The target was an acyloxyacyl hydrolase from Chlorobiaceae, or possibly one domain of it. Its site combined strands with loops, some rich in proline and small residues and one carrying several charges. The binder was an antibody Fv. Every structure and binding outcome described here came from computation, and none was measured.

Target sequence: MKKKFLRFFTTLLFVCSFIPGKLNAAPTATHDGVYLDEIAIGSGYAWGHLKFSEADYNAVPIFARFGFNMNSVFGMKESKSTLQLALEPFCNPVTEPDSGVETGLNVFIRYLQPVAPSVKLVGEIGSGPMYLSINSAEQGKAGFNFLNQFGLGAQVAVSPKSAITVGYRFRHLSNAGTSEPNRGINSNAVVVSYSLLY

Starting design: VH: QVQLQQPGAELVKPGASVRLSCKASGYTFTLYNMYWVRQRPGQGLQSIGGIDPSNGITNFNERFKTKATLTVDKSSSIAYLQLNSLTSEDSAVYYCTRVNTRNYELGFAYWGQGTLVTVSA VL: DIQMTQTTSSLSASLGDRVTISCRASQDIFNFLNWYQQKPDGTVKLLIYYTNELQSGVSSRFSGSGSGTDYSLTIKNLEQEDIATYFCQQQLTYSSTFGGGTKLEIK

Computed backbone of the complex, before any changes:
Amino acid sequence: MKKKFLRFFTTLLFVCSFIPGKLNAAPTATHDGVYLDEIAIGSGYAWGHLKFSEADYNAVPIFARFGFNMNSVFGMKESKSTLQLALEPFCNPVTEPDSGVETGLNVFIRYLQPVAPSVKLVGEIGSGPMYLSINSAEQGKAGFNFLNQFGLGAQVAVSPKSAITVGYRFRHLSNAGTSEPNRGINSNAVVVSYSLLY
Amino acid sequence: QVQLQQPGAELVKPGASVRLSCKASGYTFTLYNMYWVRQRPGQGLQSIGGIDPSNGITNFNERFKTKATLTVDKSSSIAYLQLNSLTSEDSAVYYCTRVNTRNYELGFAYWGQGTLVTVSA
Amino acid sequence: DIQMTQTTSSLSASLGDRVTISCRASQDIFNFLNWYQQKPDGTVKLLIYYTNELQSGVSSRFSGSGSGTDYSLTIKNLEQEDIATYFCQQQLTYSSTFGGGTKLEIK
């Protein structure tokens, strides 16, 4: 189990290292389409309480982010605010109530608003398919779920082309009624990510 | 290719107002904040404030909040600095300058040549 | 407002010398510190941004260093063209501020 997590994470890091270093920053003109504007890796800590089993639910977020600037699609080509579609593959160890994993892919809509020369505020909402490897009174046997998240944070520049983002995410894990039981697992998370900006 | 064009000089009377222009070219005007910097004779550089051309939101150094007004004309790519209630203390060179990058403000990378404002009776 | 102090207002040096110009902030500015050159004709040029990043088209004879409240600009192998006034600037906040300037003259 731990070796599968390491291989997934190592594979994700390896794939990211082969992303061409020639993903240039946008030129001085506006883009006419969707373009990659962020690649990040991140981690954090998630904590919650299981409603029916009355145990803690703890996990360690581990994810990458591939952010795509959607400004042109939403009539924002002349704005310094960013509307981003982000793909976040993740493999999150679960440490309570049992050892396990949350693994899947989230799709986020993210809004980045400049508020200082080096700081942008981030609002995000996302969902996506995942596999939860533990049994619970709340979600039944290990299996398919959706991880739904909403968050607020700040992205802070740490060099001309890189930034650190610190944020809070509320997490709701459910299967959207595709099987029973489906009582939901709620958790809070603090996440930190390191981004390369394009 | 990025260019910021300013008039060379303005002569104004005490108590009047003046509106200084900065014509931008060679880039997408709305994607970069524009700043104004004053330099009085024999003195250093003083930031006046800046404007986000996409939405008109401004920021000011406190000492200039009542003296200066910043506006833009997006269709012409022109930034304006209006100075009110001029006195001899306002005689200076006034520069427009653009930030280095669109994501974060990493220096003032492009400068106009400055407009010399002379306030005399 | 964050105060930026350049205690040396003028400096004389010989061609070929190495010169260091200092700048101090009244509080931590987290490396958001830029350096500018103003020639005698009034022309202003960005040299260094974010403490030590060389602006495109600027000679590698210029370098920057520092952290926290203390920053410096170093000019190697002084040339005649380096006759200018040098300003530091904090850009941590939108209401940025400049140091008072250091005038460099060649003996």

Numbering is sequential along each chain. Antibody residues are marked VH or VL, and unmarked residues belong to the target. Each candidate was made from the working design, the best so far, and compared with it.

The first candidate, VH Asn33→Asp with VL Tyr49→Ile, was predicted to bind much worse. The asparagine in CDR-H1 had hydrogen-bonded to Lys80, and the framework tyrosine had rested on Pro160. Aspartate might seem a natural partner for lysine, but no reliable complex emerged, leaving the cause unclear.

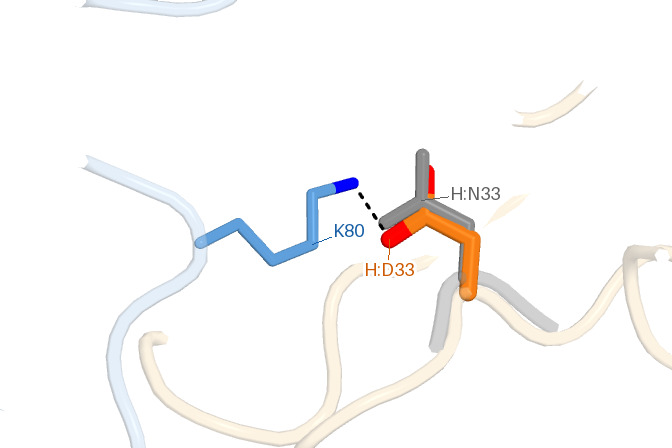
VH Asn33→Asp is shown beside Lys80, with the old side chain gray, the new one orange and target residues blue. The close-ups each come from a single predicted structure, whose polar contacts are dashed; the discussion ignores those that don't recur across predictions.

VH Tyr27→Ser with VH Tyr104→Asn also gave far weaker predicted binding, and no dependable pose. VH Tyr27 had no steady target contact. VH Tyr104, in CDR-H3, had lain against Ser118, Val119, Lys120, Ala157 and Leu197 while hydrogen-bonding to Gln155, so losing its broad ring was the likelier cause.

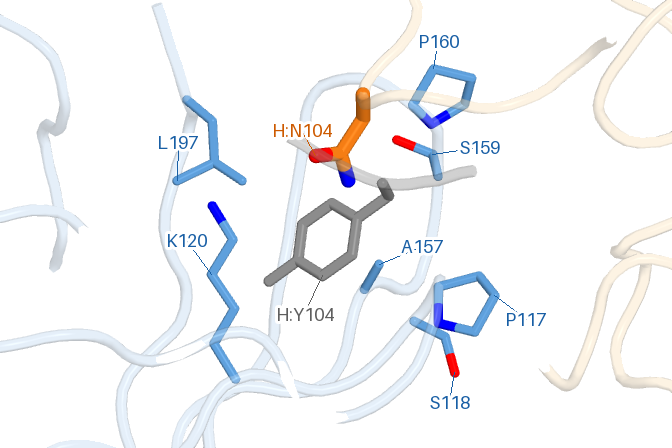
VH Tyr104→Asn is shown with Ser118, Lys120, Ala157 and Leu197.

VL Tyr50→Gln, in CDR-L2, was predicted to stabilize the complex. The tyrosine had packed on Val158 and hydrogen-bonded to its backbone. Glutamine kept the packing but bonded to the backbone of Ala157, while VH Asn103 lost a hydrogen bond to Lys120. A flexible amide may suit this stretch of backbone, though the contacts alone did not explain the gain. This became the working design.

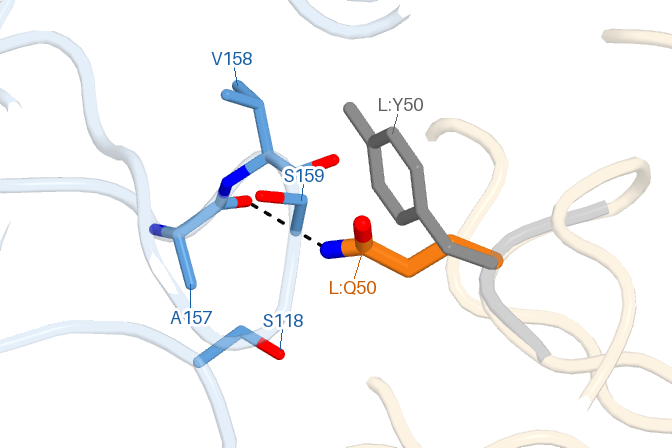
VL Tyr50→Gln is shown near Ala157, Val158 and Ser159, with the old binder laid onto the new pose.

Pairing VH Tyr32→Thr with VL Tyr94→Val sharply weakened predicted binding. VH Tyr32 had no consistent partner, whereas VL Tyr94, in CDR-L3, had covered Val115, Ala116 and Pro117 and hydrogen-bonded to the Ala116 backbone. The candidate could not be placed with confidence. Valine's short reach was a plausible reason, although either mutation could have contributed.

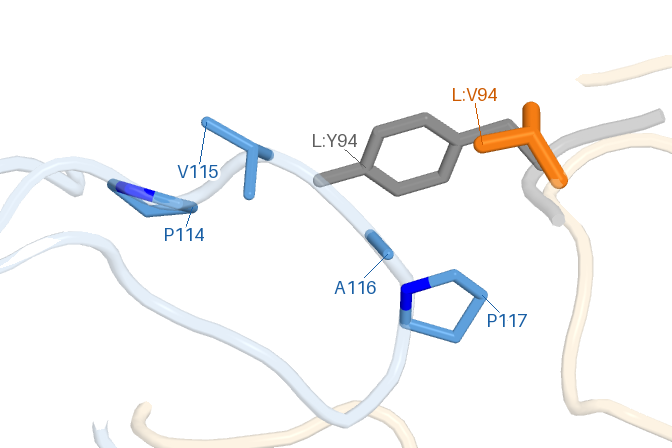
VL Tyr94→Val is shown with Pro114, Val115, Ala116 and Pro117.

VH Thr30→Arg with VL Tyr49→Arg left predicted binding about the same. The VH arginine kept threonine's packing on Glu78 and added a salt bridge to it, and the VL arginine lay on Pro160 as tyrosine had. Exposed salt bridges often yield little, since both charges must give up water. The working design stayed unchanged.

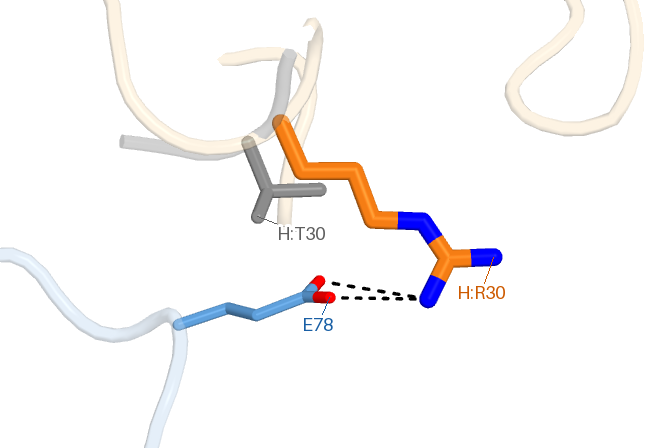
VH Thr30→Arg is shown beside Glu78.

VH Asp52→Glu with VH Arg102→Glu was predicted to destabilize the complex severely. The aspartate in CDR-H2 had only grazed Lys80, and glutamate lost even that. At VH 102, in CDR-H3, faint contacts with His31, Tyr35 and Lys80 remained, while those with Thr28 and Ala29 disappeared. The pose shifted, taking away the packing of VH Leu31 on Glu78 and of VH Tyr104 on Val119 and Gln155. These lightly touching residues may have helped position their neighbors.

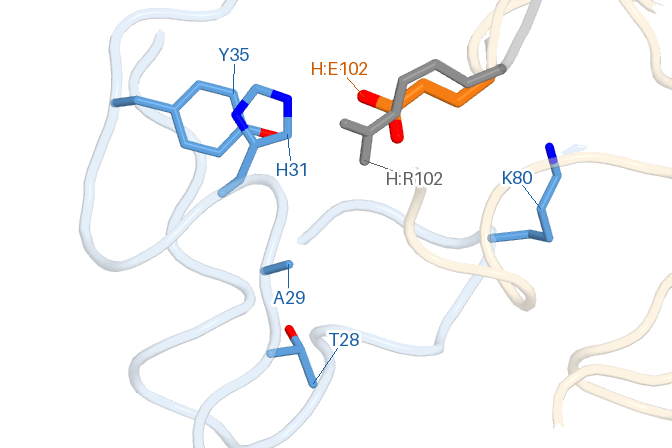
VH Arg102→Glu is shown with Thr28, Ala29, His31, Tyr35 and Lys80.

With VL Tyr94→Asp alone, predicted binding was far weaker. The tyrosine's hold on Val115, Ala116 and Pro117 gave way to no credible pose. A short, charged side chain was probably a poor cover for this nonpolar patch.

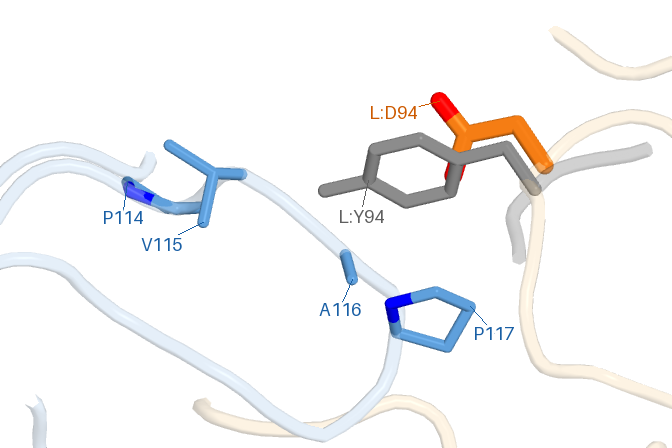
VL Tyr94→Asp is shown near Val115, Ala116 and Pro117.

VL Tyr94→Met was predicted to bind worse, though less drastically. Methionine still packed on Ala116 and Pro117 but lost Val115 and the backbone hydrogen bond. Nonpolar bulk apparently did part of the job, with tyrosine's ring and hydrogen bonding supplying the rest.

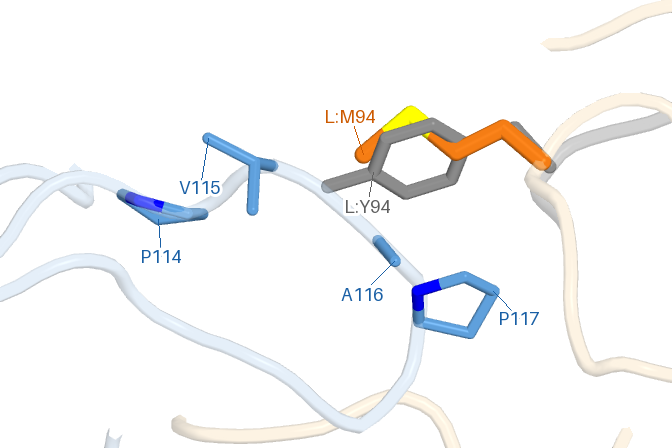
VL Tyr94→Met is shown against Val115, Ala116 and Pro117.

The next candidate combined VH Tyr104→Lys with VL Asp28→Leu and was predicted to bind much worse. Its pose was too uncertain to read. The aspartate in CDR-L1 had made no lasting contact, so suspicion fell on the lysine, which replaced a well-packed ring with a positive charge at a position that had touched Lys120.

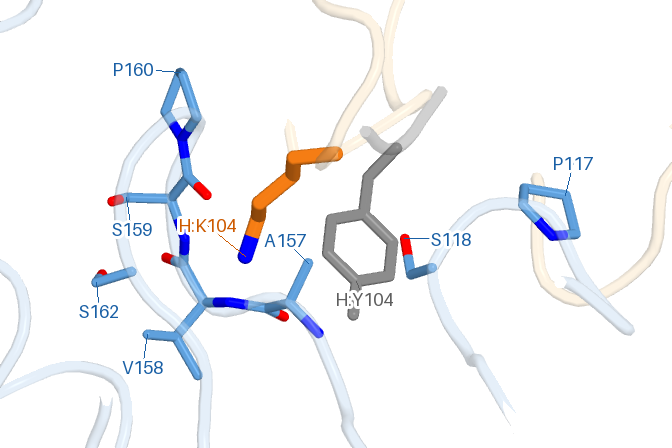
VH Tyr104→Lys is shown near Pro117, Ser118 and Ala157, with the variant laid onto the earlier design's pose.

VL Asn52→Ser with VL Tyr94→Lys greatly reduced predicted binding as well, leaving no trustworthy pose. The asparagine in CDR-L2 had not steadily engaged the target. Lysine is long, like methionine, but its charged tip probably suited the patch from Val115 to Pro117 poorly.

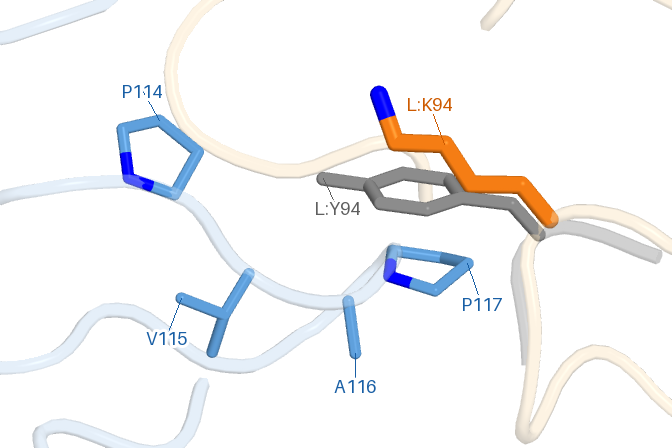
VL Tyr94→Lys is shown with Val115, Ala116 and Pro117.

Predicted binding was stronger with VH Leu31→Tyr and VL Gln91→Leu. In CDR-H1, the tyrosine packed on the target's His31, whereas leucine had touched Glu78. In CDR-L3, the new leucine kept glutamine's contact with Pro117, offering a more nonpolar partner for the proline ring. Hydrogen bonds also appeared from VH Thr30 to Glu78 and from VH Arg102 to the Lys77 backbone. The two contributions could not be separated, and both mutations entered the working design.

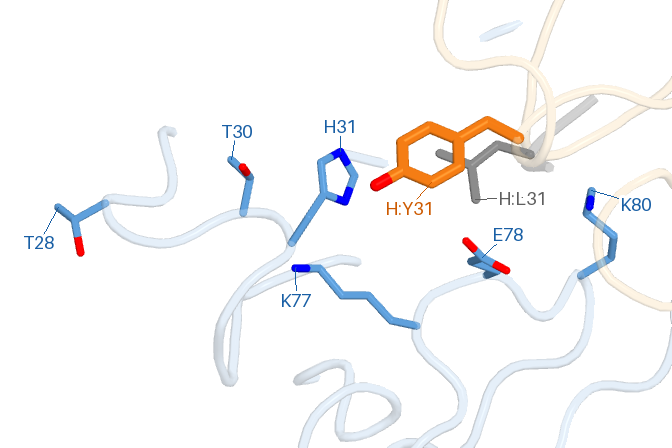
VH Leu31→Tyr is shown with the target's His31, Lys77, Glu78 and Lys80.

VH Tyr104→His with VL Tyr94→Pro was predicted to destabilize the complex greatly. Both broadly packed tyrosines went at once, and no convincing pose remained. Histidine is smaller and more polar than tyrosine, while proline is short and constrains the loop, so either could have been responsible.

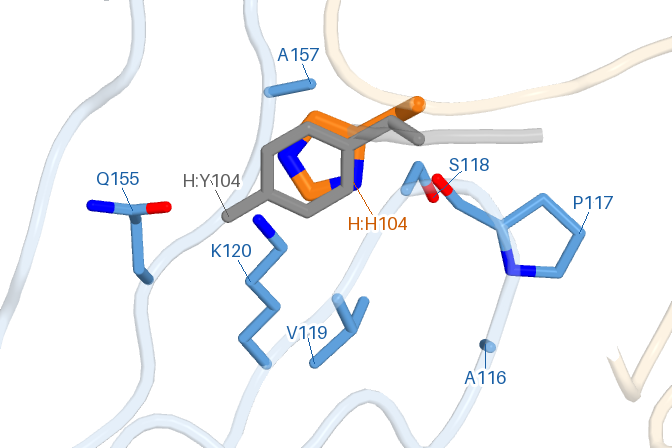
VH Tyr104→His is shown with Ser118, Val119, Lys120, Gln155 and Ala157.

VH Tyr104→Asn, this time by itself, was predicted to bind worse. Asparagine touched only Ala157, giving up Ser118, Val119, Lys120, Leu197 and both the packing and hydrogen bond with Gln155. This isolated the tyrosine's value and suggested that a small polar group could not replace its surface.

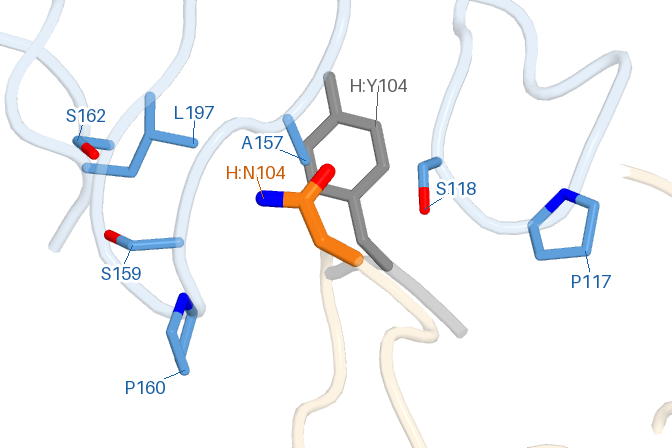
VH Tyr104→Asn is shown near Ser118, Ala157 and Leu197.

VH Glu105→Asp with VL Tyr49→Ile was predicted to bind better. In CDR-H3, aspartate preserved the packing and backbone-to-backbone hydrogen bond with Pro117, and isoleucine took over the contact with Pro160. The contact changes lay elsewhere: VH Leu106 gained packing on Ser118, VL Gln50 bonded to the Ser159 backbone, and VH Thr30 lost its bond to Glu78. The smaller side chains may have let their neighbors settle closer, and both were carried forward. Isoleucine's acceptance here also pointed to VH Asn33→Asp as the first candidate's problem, although the background had changed.

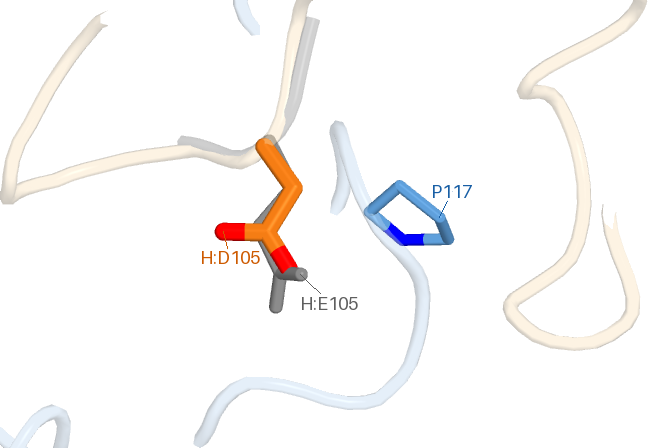
VH Glu105→Asp is shown beside Pro117.

VH Pro53→Thr with VH Tyr104→Phe made no clear difference to predicted binding. Threonine, like proline, merely brushed Lys80. Phenylalanine lost Val119 and the hydrogen bond to Gln155, but kept the remaining packing and added Ala163. The ring therefore seemed to matter more than the hydroxyl. Neither mutation was adopted.

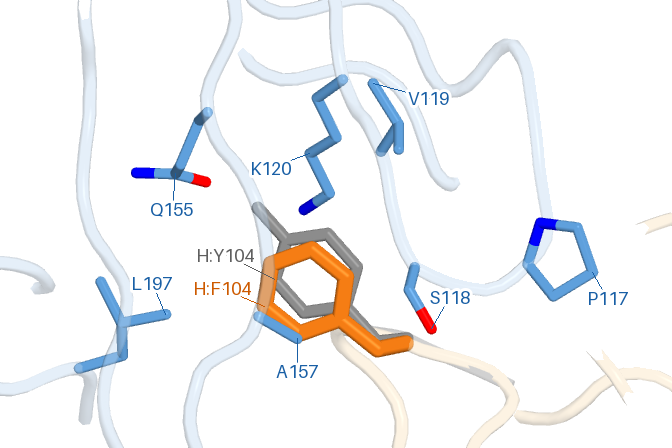
VH Tyr104→Phe is shown with Ser118, Lys120, Gln155, Ala157 and Leu197.

For VH Thr101→Ile with VH Tyr104→Leu, predicted binding was much weaker. Isoleucine touched Pro160 as threonine had, but leucine reached only Ser118 and Ala157. The pose moved, and the backbone of VH Asn103 lost a hydrogen bond to Lys120 that was present in the working design. Hydrophobicity without a large, flat ring seemed insufficient at VH 104, though the isoleucine may have shared the blame.

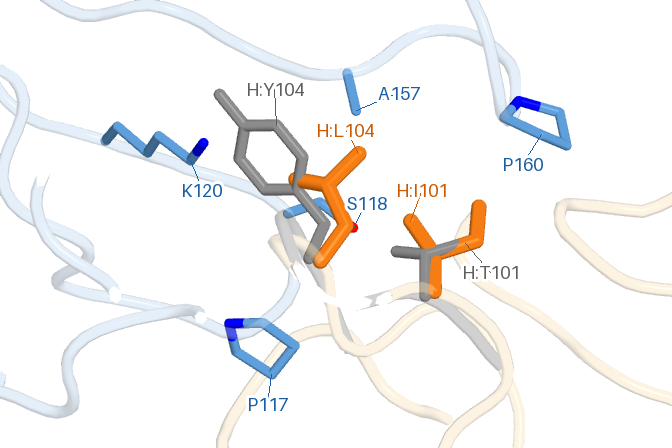
VH Tyr104→Leu and VH Thr101→Ile are shown with Ser118, Lys120, Ala157 and Pro160, with the old binder laid onto the new pose.

VH Thr30→Asn left predicted binding essentially level. Asparagine retained the packing on Glu78 and a backbone hydrogen bond to Lys80, and added a hydrogen bond to Glu78. As with arginine, an extra polar contact here brought no evident benefit, and the mutation was not kept.

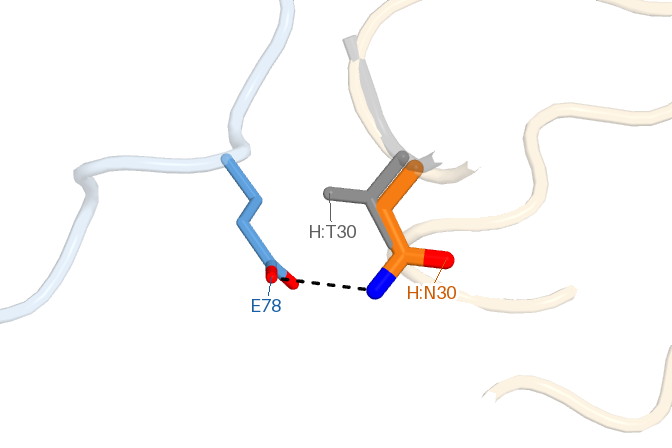
VH Thr30→Asn is shown beside Glu78.

The best design overall carried VH Leu31→Tyr and Glu105→Asp, together with VL Tyr49→Ile, Tyr50→Gln and Gln91→Leu. It was predicted to bind far better than the starting design, with a confidently modelled interface.

Final design: VH: QVQLQQPGAELVKPGASVRLSCKASGYTFTYYNMYWVRQRPGQGLQSIGGIDPSNGITNFNERFKTKATLTVDKSSSIAYLQLNSLTSEDSAVYYCTRVNTRNYDLGFAYWGQGTLVTVSA VL: DIQMTQTTSSLSASLGDRVTISCRASQDIFNFLNWYQQKPDGTVKLLIIQTNELQSGVSSRFSGSGSGTDYSLTIKNLEQEDIATYFCQQLLTYSSTFGGGTKLEIK

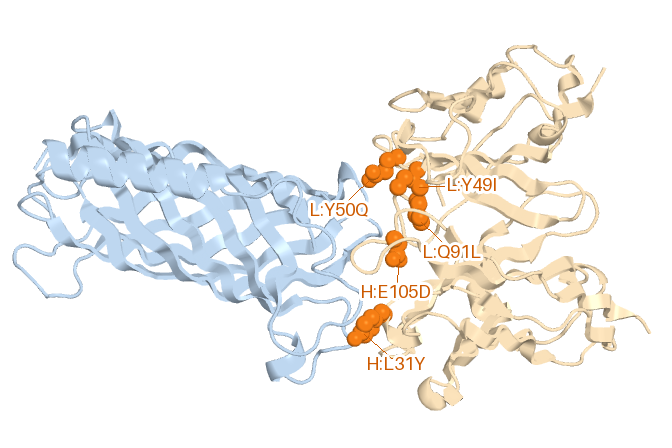
The whole final complex is shown with the target pale blue, the binder pale orange and side chains that differ from the start as orange spheres.

Above all, the predictions favored two aromatic anchors. VH 104 needed a large ring, tyrosine or apparently phenylalanine, spanning from Ser118 and Lys120 to Gln155, Ala157 and Leu197. VL 94 did best with tyrosine covering Val115 to Pro117 and bonding to the Ala116 backbone. Around them, the favored design placed glutamine at VL 50 to bond with the Ala157 and Ser159 backbone, leucine at VL 91 and aspartate at VH 105 against Pro117, and isoleucine at VL 49 on Pro160. Of these, only the glutamine's benefit was isolated.

At the charged loop, the final model had VH Tyr31 packing on Glu78, VH Ser54 bonding to its backbone and VH Lys74 forming a salt bridge with it. VH Asp52 paired with Lys80, and VH Arg102 bonded to the Lys77 backbone. Further polar contacts from VH 30 offered no predicted gain. The predictions argued against small, aliphatic or charged replacements at either anchor and, less certainly because they were tested in pairs, against aspartate at VH 33 and glutamate at VH 52 and VH 102.